Antibody substitutions against an Ig-like domain of UNC-89

The antibody covered a surface of the target made largely of loops, bordered by a short helix and parts of several strands. It offered lysines, serines and exposed backbone alongside a histidine and a few hydrophobic side chains. The target was an Ig-like C2-type domain of the muscle M-line assembly protein UNC-89 from Caenorhabditis elegans.

Target sequence: PEFQATIEYVECDEGEEVRFKSVITGDPNPEIIWFINGKPLSESEKVKFISEDGICILTIKDVTRHFDGMVTCQGSNRLGSASCDGRLKVR

Starting antibody Fv: VH: QVQLVQSGAEVKKPGASVKVSCKGSGYTFTDYIYHWVRQAPGQRLEWIGEIDLGKDQIYYNQKFKGRVTLTVDISASTAYMELSSLRSEDTAVYYCARGADDYYFGIAMAVWGQGTLVTVSS VL: DVVMTQSPLSLPVTPGEPASISCRSSQSLLDPYGKNLLNWYLQKPGQSPQLLIYGASDRASGVPDRFSGSGSGTDFTLKISRVEAEDVGVYYCMQAKLVPSTFGQGTKVEIK

In silico complex, binder last:
Amino acid sequence: PEFQATIEYVECDEGEEVRFKSVITGDPNPEIIWFINGKPLSESEKVKFISEDGICILTIKDVTRHFDGMVTCQGSNRLGSASCDGRLKVR
Amino acid sequence: QVQLVQSGAEVKKPGASVKVSCKGSGYTFTDYIYHWVRQAPGQRLEWIGEIDLGKDQIYYNQKFKGRVTLTVDISASTAYMELSSLRSEDTAVYYCARGADDYYFGIAMAVWGQGTLVTVSS
Amino acid sequence: DVVMTQSPLSLPVTPGEPASISCRSSQSLLDPYGKNLLNWYLQKPGQSPQLLIYGASDRASGVPDRFSGSGSGTDFTLKISRVEAEDVGVYYCMQAKLVPSTFGQGTKVEIK
């Protein structure tokens, strides 16, 4: 898999909603996992994922300082994996 | 003043379930990670899992896969751990702990409950 | 799972003497920001564990300065500069970098 667009630095205040977007290609279509500070994220009331046509979006609702840190998008398939890192700064 | 108070000791038979409560007081309940740890007689501490209320995320030790459920009741400032399909090997003291106020938002267990003895015997 | 290995497992001490406990991890505990995700706990007889050291070297609130932690990566040390009677109990290192978090075997410190 290969990233065509990678996630970036995002800064926000507590309570805001933020989105991270990446674009990844691969055949077979890669599976996507999002991480905060090295721990994998799962969908929940605050954390939502969209993955369609290589477009991968992480939405975090009602951000807290627990989300402050390194954000990673990892895509993998049977041929390999790729990841990109970004940053969420919570003021 | 900051404290975690756990429910009382339980005696259970194999195959039953137990739900241990952990009530926090003296602080704002919702901004922390709540860990669960157990200690079988004469054994080391063993991490069961954590619920990170600030991230709305739950992590489990795979060893307990499918048998442990961590929940919270925010209005009661209470965290819960439910362990199902109990075996004699599950006999242990079960602790809840709250994360520290700083440094990676509470991966260090700064405040501990008093422990809850769960005994599983036939 | 990350294996945490402590030595010694039993440490008889005379009050006033120093004590040193080693903890090794099977994988590096260093995060991308240069912090070691290694904590030390003391469980006194009949009590819940209490946090002594976090981040390998930072003392928790209320912990006397005779306790110090050091080390990086895979090798860590807890030192007590002058052991007091109240320091008896079982000391555990714990890694908090990878799920599941894991503890060492414990080191029982006791007065000889």
């Amino acid at each position: 898999p290969e990233f065509q667009a990678t996630i970036e630095y995002v800064e926000c205040d507590e309570g805001e909603e933020v989105r991270f977007k990446s674009v990844i290609t691969g055949d077979p279509n890669p599976e996507i996992i999002w991480f905060i500070n090295g721990k994998p994220l799962s969908e929940s009331e605050k954390v939502k994922f969209i993955s369609e046509d290589g477009i991968c979006i992480l939405t975090i609702k009602d951000v807290t300082r627990h989300f402050d840190g390194m954000v990673t998008c990892q895509g993998s398939n049977r041929l390999g994996s790729a990841s990109c890192d970004g940053r969420l700064k919570v003021r | 003043q900051v404290q975690l108070v756990q429910s009382g000791a339980e005696v259970k038979k194999p195959g039953a379930s137990v739900k241990v409560s952990c009530k926090g007081s003296g602080y704002t309940f919702t901004d922390y990670i709540y860990h669960w740890v157990r200690q079988a007689p004469g054994q080391r501490l063993e991490w069961i899992g954590e619920i990170d209320l600030g991230k709305d995320q739950i992590y489990y030790n795979q060893k307990f896969k499918g048998r442990v459920t961590l929940t919270v009741d925010i209005s009661a400032s209470t965290a819960y751990m439910e362990l199902s399909s109990l075996r004699s090997e599950d006999t242990a003291v079960y602790y809840c702990a709250r994360g520290a106020d700083d440094y990676y938002f509470g991966i260090a267990m700064a405040v501990w409950g008093q422990g809850t003895l769960v005994t599983v015997s036939s | 799972d990350v294996v945490m290995t402590q030595s010694p497992l039993s440490l008889p001490v005379t009050p006033g003497e120093p004590a040193s406990i080693s903890c090794r991890s099977s994988q590096s505990l260093l995060d991308p920001y240069g912090k070691n995700l290694l904590n030390w706990y003391l469980q006194k007889p009949g009590q819940s564990p209490q946090l002594l050291i976090y981040g390998a070297s930072d003392r928790a609130s209320g912990v006397p300065d005779r306790f110090s932690g050091s080390g990086s990566g895979t090798d860590f040390t807890l030192k007590i500069s002058r052991v007091e009677a109240e320091d008896v109990g079982v000391y555990y290192c714990m890694q908090a970098k990878l799920v599941p978090s894991t503890f060492g075997q414990g080191t029982k410190v006791e007065i000889k």

Structures and binding outcomes were all predicted, with nothing measured. Numbering is sequential along each chain, not by an antibody scheme. Antibody residues are marked heavy or light, and unmarked residues belong to the target.

At the start, heavy CDR-H2 supplied most of the interface, following the target loop from Lys39 to Lys46 and reaching His66 and Phe67 in the helix. Light CDR-L1 lay against Met70.

The first variant was heavy F105Y in CDR-H3, where the phenylalanine had no consistent target contact. It was predicted to bind far worse than the starting design. No reliable bound arrangement emerged, and the contacts did not explain why an added hydroxyl cost so much.

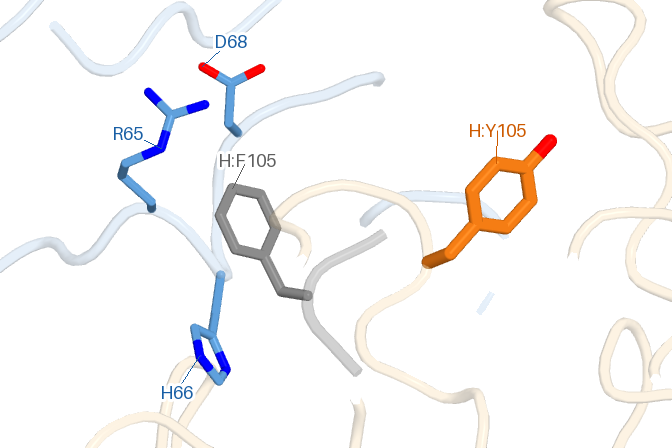
Heavy F105Y overlaid on the earlier pose near Arg65, His66 and Asp68, with the old side chain gray, the new one orange and target residues blue. These views use one predicted model apiece and draw its polar contacts as dashes; the text goes by what most predictions agree on, which may be fewer bonds.

Heavy E50Y/G54L replaced a glutamate salt-bridged to Lys39 and a glycine whose backbone hydrogen-bonded to Lys46 and Thr64. The pair scored far below the start and could not be placed with confidence. Loss of the charge pair or crowding by leucine could have been responsible.

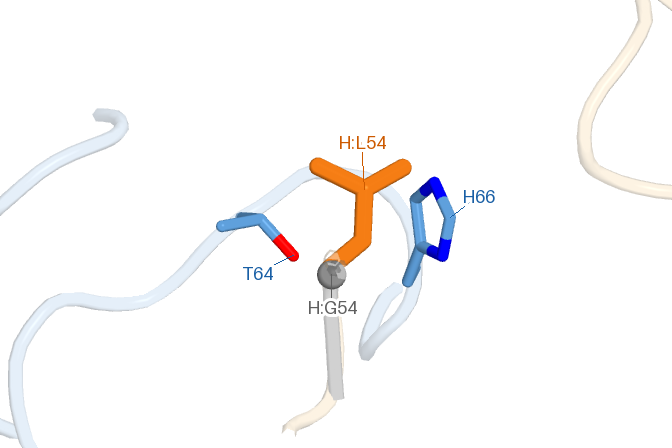
Heavy G54L overlaid on the earlier pose near Thr64 and His66.

Heavy D56Y removed an aspartate that hydrogen-bonded to Ser44, Glu45 and Lys46. Predicted binding was about unchanged, and the aspartate was kept. The tyrosine rested against Lys46, while the backbone of heavy Asp101 gained a hydrogen bond to Arg65, perhaps offsetting the lost polar network.

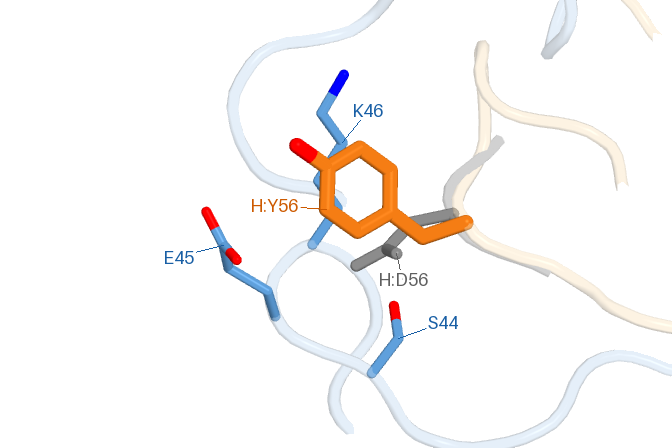
Heavy D56Y with Ser44, Glu45 and Lys46.

Heavy G54E put an acid in place of the glycine bonded to Lys46 and Thr64. This variant scored below the start. Its placement was uncertain, so a poor fit for the charged side chain was only a possible explanation.

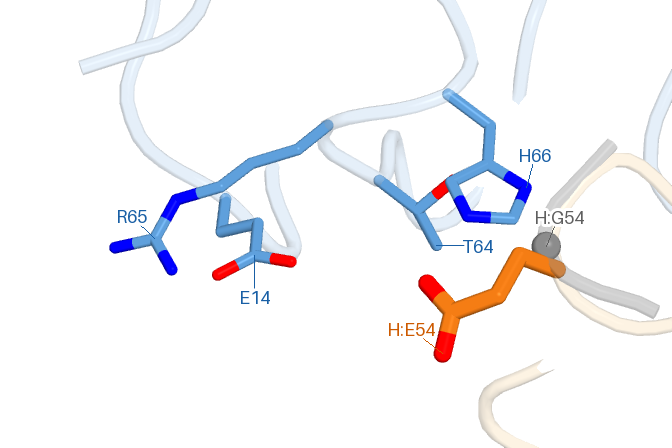
Heavy G54E with Glu14, Thr64, Arg65 and His66.

Light P32F changed the CDR-L1 proline that lay against Met70. The modelled interface improved greatly, and this became the working design. The phenylalanine contacted both Met70 and Arg87, although light Tyr33 lost its hydrogen bond to the Met70 backbone. The broad ring probably covered these long, flexible side chains better than proline could.

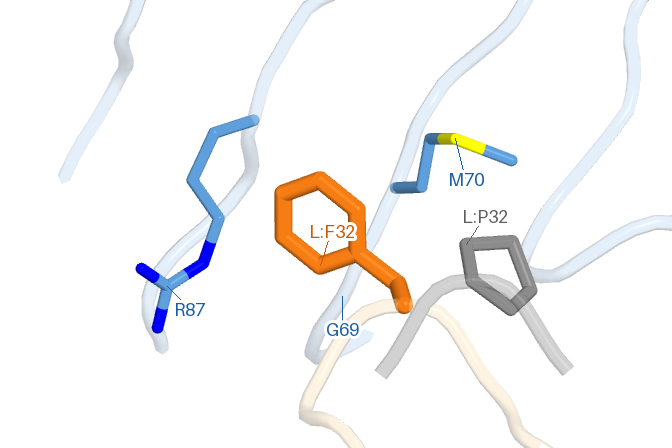
Light P32F with Gly69, Met70 and Arg87.

On that background, heavy G54M/Y103L altered the glycine bonded to Lys46 and Thr64, plus a CDR-H3 tyrosine that lay against Arg65, His66 and Asp68 and hydrogen-bonded to the Asp68 backbone. The variant was predicted to bind worse. Methionine kept the backbone bonds and added contact with Thr64, Arg65 and His66, but leucine only grazed Arg65. Losing the tyrosine may have outweighed the gain, though neither substitution was tested alone.

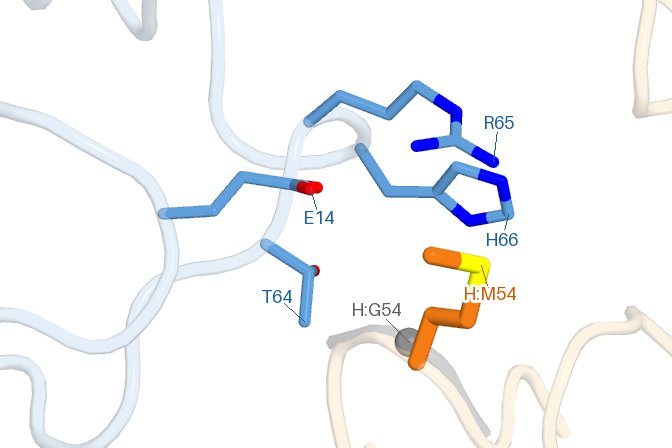
Heavy G54M with Glu14, Thr64, Arg65 and His66.

Heavy G54P exchanged the same backbone-bonded glycine for a rigid ring. It scored about level with the working design and was not adopted. Proline preserved both bonds and touched His66, while heavy Asp52 stopped packing against that histidine, apparently an even trade.

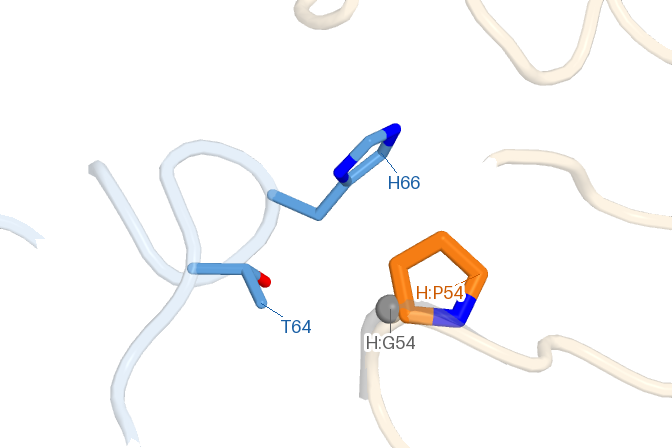
Heavy G54P with Thr64 and His66.

Heavy I33N/light A96E changed residues in CDR-H1 and CDR-L3 that only brushed His66 and Lys39, respectively. The modelled interface deteriorated. Both contacts stayed marginal, and the glutamate formed no salt bridge with Lys39. Polar groups left without partners may have carried a cost.

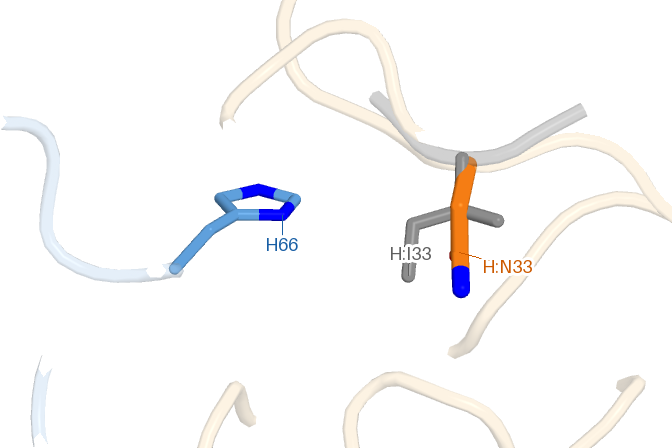
Heavy I33N with His66.

Heavy I107H replaced a CDR-H3 isoleucine in faint contact with Lys39. It scored below the working design. The histidine found no lasting target partner, but so small a change in contact hardly explained the decline.

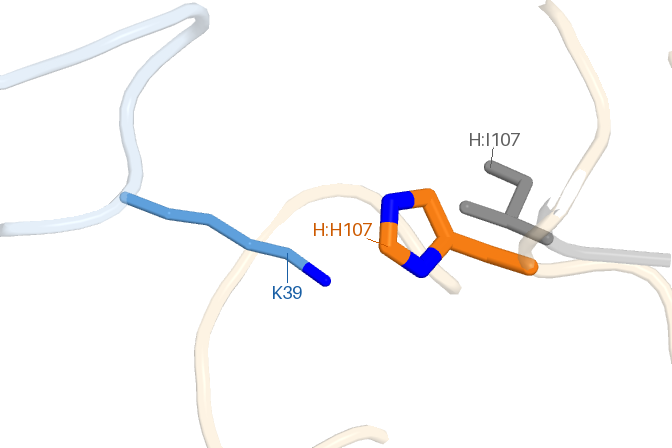
Heavy I107H with Lys39.

Light A96S added a hydroxyl to the CDR-L3 alanine that skimmed Lys39. Predicted binding stayed about the same, and alanine was retained. Serine was equally peripheral, suggesting that a small, neutral change mattered little there.

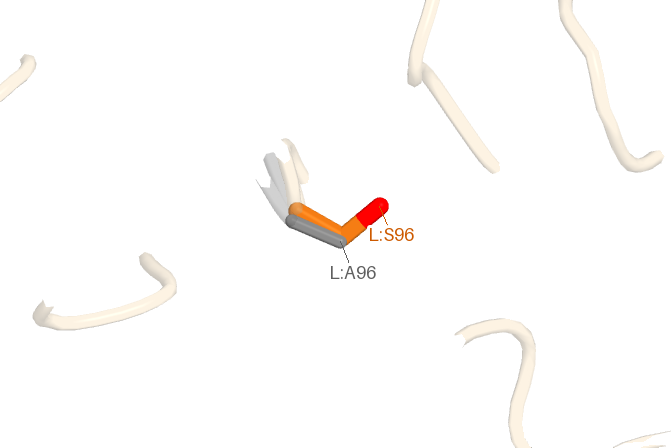
Light A96S, with no target residue near enough to be drawn.

Heavy K55L/light Y33Q replaced a CDR-H2 lysine lying against His66 and Phe67, and a CDR-L1 tyrosine that by then hydrogen-bonded to Asp68 and Arg87 and rested on Gly69 and Arg87. The variant was predicted to bind better, and both substitutions joined light P32F in the working design. Leucine retained the lysine's contacts and reached Ile36, whereas glutamine made no regular contact. A nonpolar side chain plausibly suited the Ile36 and Phe67 patch, but the gain could be credited only to the pair.

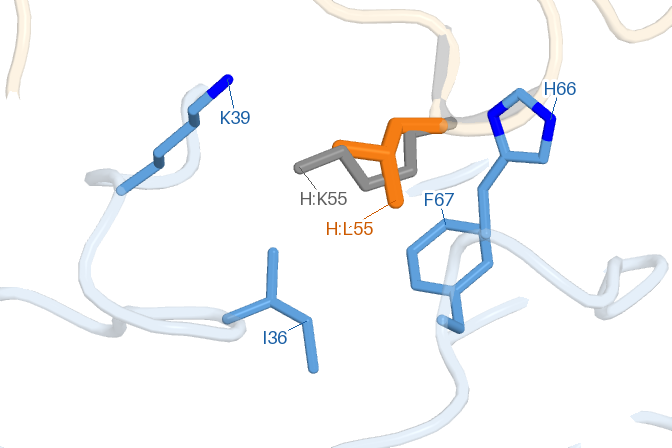
Heavy K55L with Ile36, Lys39, His66 and Phe67.

Heavy Y59D/F105Y changed a CDR-H2 tyrosine that lay against Lys39 and Pro40 and hydrogen-bonded to the Pro40 backbone, along with the noncontacting phenylalanine. The modelled interface deteriorated. Aspartate formed a salt bridge with Lys39, and heavy Tyr105 remained unengaged. Light Phe32 traded Arg87 for Asn37, light Val99 left Lys39, and heavy Gly54 lost its bond to Lys46. The binder may have shifted, but heavy F105Y had scored poorly alone, so the aspartate could not be singled out.

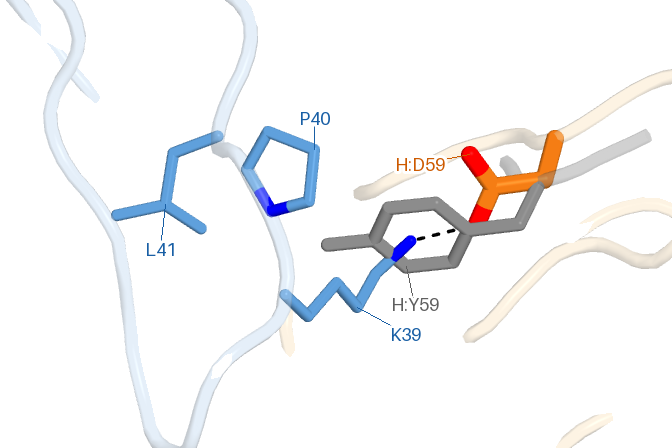
Heavy Y59D with Lys39, Pro40 and Leu41.

Heavy I33V/L55I shortened the isoleucine at the edge of His66 and reshaped the leucine touching Ile36, His66 and Phe67. The pair scored below the working design. Valine still only brushed His66, and heavy Ile55 kept the helix contacts but missed Ile36. Branching nearer the backbone may have reduced its reach.

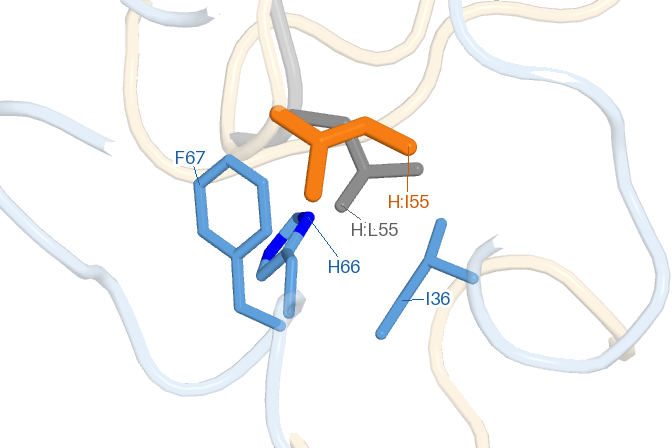
Heavy L55I with Ile36, His66 and Phe67.

Heavy G54M/L55P changed the glycine bonded to Lys46 and Thr64 together with the leucine on Ile36, His66 and Phe67. It was predicted to bind far worse. Methionine touched Thr64 and His66 but kept only the Lys46 bond, and proline missed Ile36. Heavy Asp56 lost its hold on Lys46 and its backbone bond to Ser44, although heavy Asp31 gained a backbone bond to Arg65. The adjacent substitutions probably distorted CDR-H2.

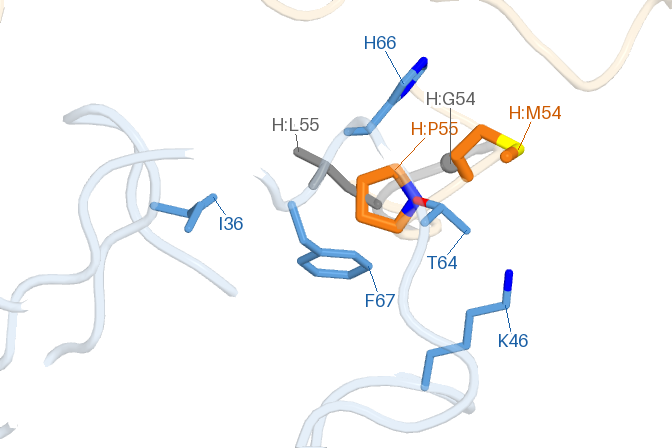
Heavy G54M/L55P with Ile36, Lys46, Thr64, His66 and Phe67.

Heavy I107H recurred, now at an isoleucine with no persistent target contact. Again the modelled interface deteriorated. Histidine made no stable contact either, though heavy Tyr103 settled against His66. The isoleucine may have supported packing within the antibody.

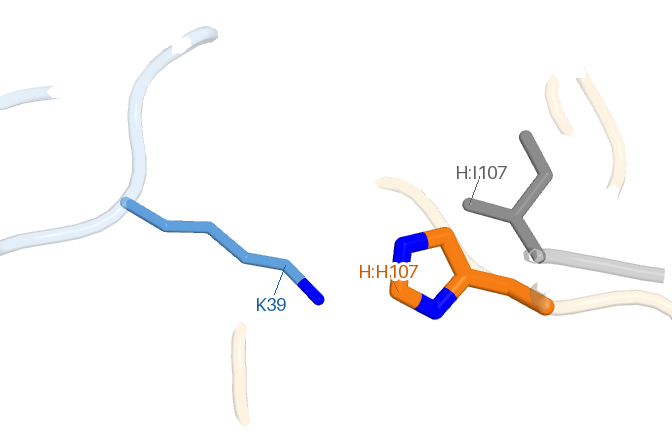
Heavy I107H with Lys39.

Heavy Y32N/F105Q replaced a CDR-H1 tyrosine that grazed His66 and the unengaged CDR-H3 phenylalanine. The variant scored about the same as the working design and was not kept. Both new residues stayed just as peripheral, while heavy Ile33 came to rest on His66. An aromatic ring seemed dispensable at both positions in this combination.

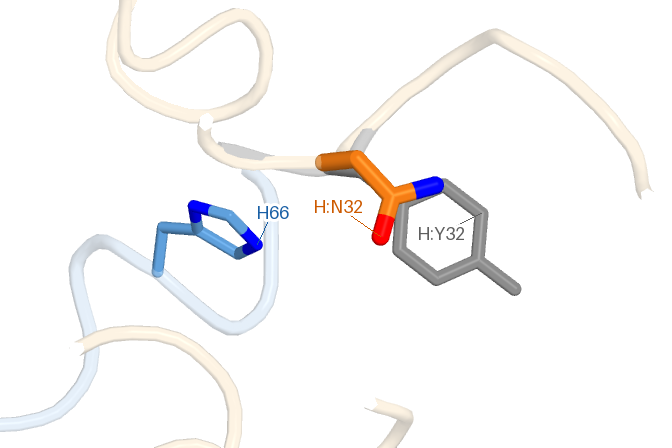
Heavy Y32N with His66.

The best design carried heavy K55L and light P32F/Y33Q. It was predicted to bind far better than the start, with a confidently modelled interface.

Final sequence: VH: QVQLVQSGAEVKKPGASVKVSCKGSGYTFTDYIYHWVRQAPGQRLEWIGEIDLGLDQIYYNQKFKGRVTLTVDISASTAYMELSSLRSEDTAVYYCARGADDYYFGIAMAVWGQGTLVTVSS VL: DVVMTQSPLSLPVTPGEPASISCRSSQSLLDFQGKNLLNWYLQKPGQSPQLLIYGASDRASGVPDRFSGSGSGTDFTLKISRVEAEDVGVYYCMQAKLVPSTFGQGTKVEIK

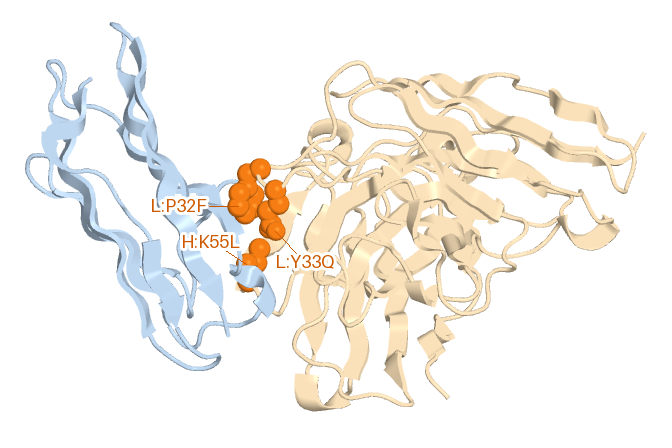
The whole final complex, with the target pale blue, the binder pale orange and side chains that differ from the start as orange spheres.

The predictions favored a mostly polar CDR-H2 along the target loop: an acid at heavy 50 for Lys39, tyrosine at heavy 59 over Lys39 and Pro40, and hydrogen-bonding residues at heavy 57 and 56 for Ser42 and Ser44 to Lys46, though tyrosine was tolerated at heavy 56. Heavy Asp31 and Asp52 held His66, and light Val99 flanked Lys39. The clearest gain came from an aromatic ring at light 32, which ended up over Gly69, Met70 and Arg87. Leucine at heavy 55, reaching Ile36, His66 and Phe67, was favored together with glutamine at light 33.

At heavy 54, the models favored glycine or proline, and every variant with a longer side chain there scored lower. They also disfavored histidine at heavy 107, tyrosine at heavy 105, and the combinations that placed isoleucine or proline at heavy 55 or an extra acid near Lys39.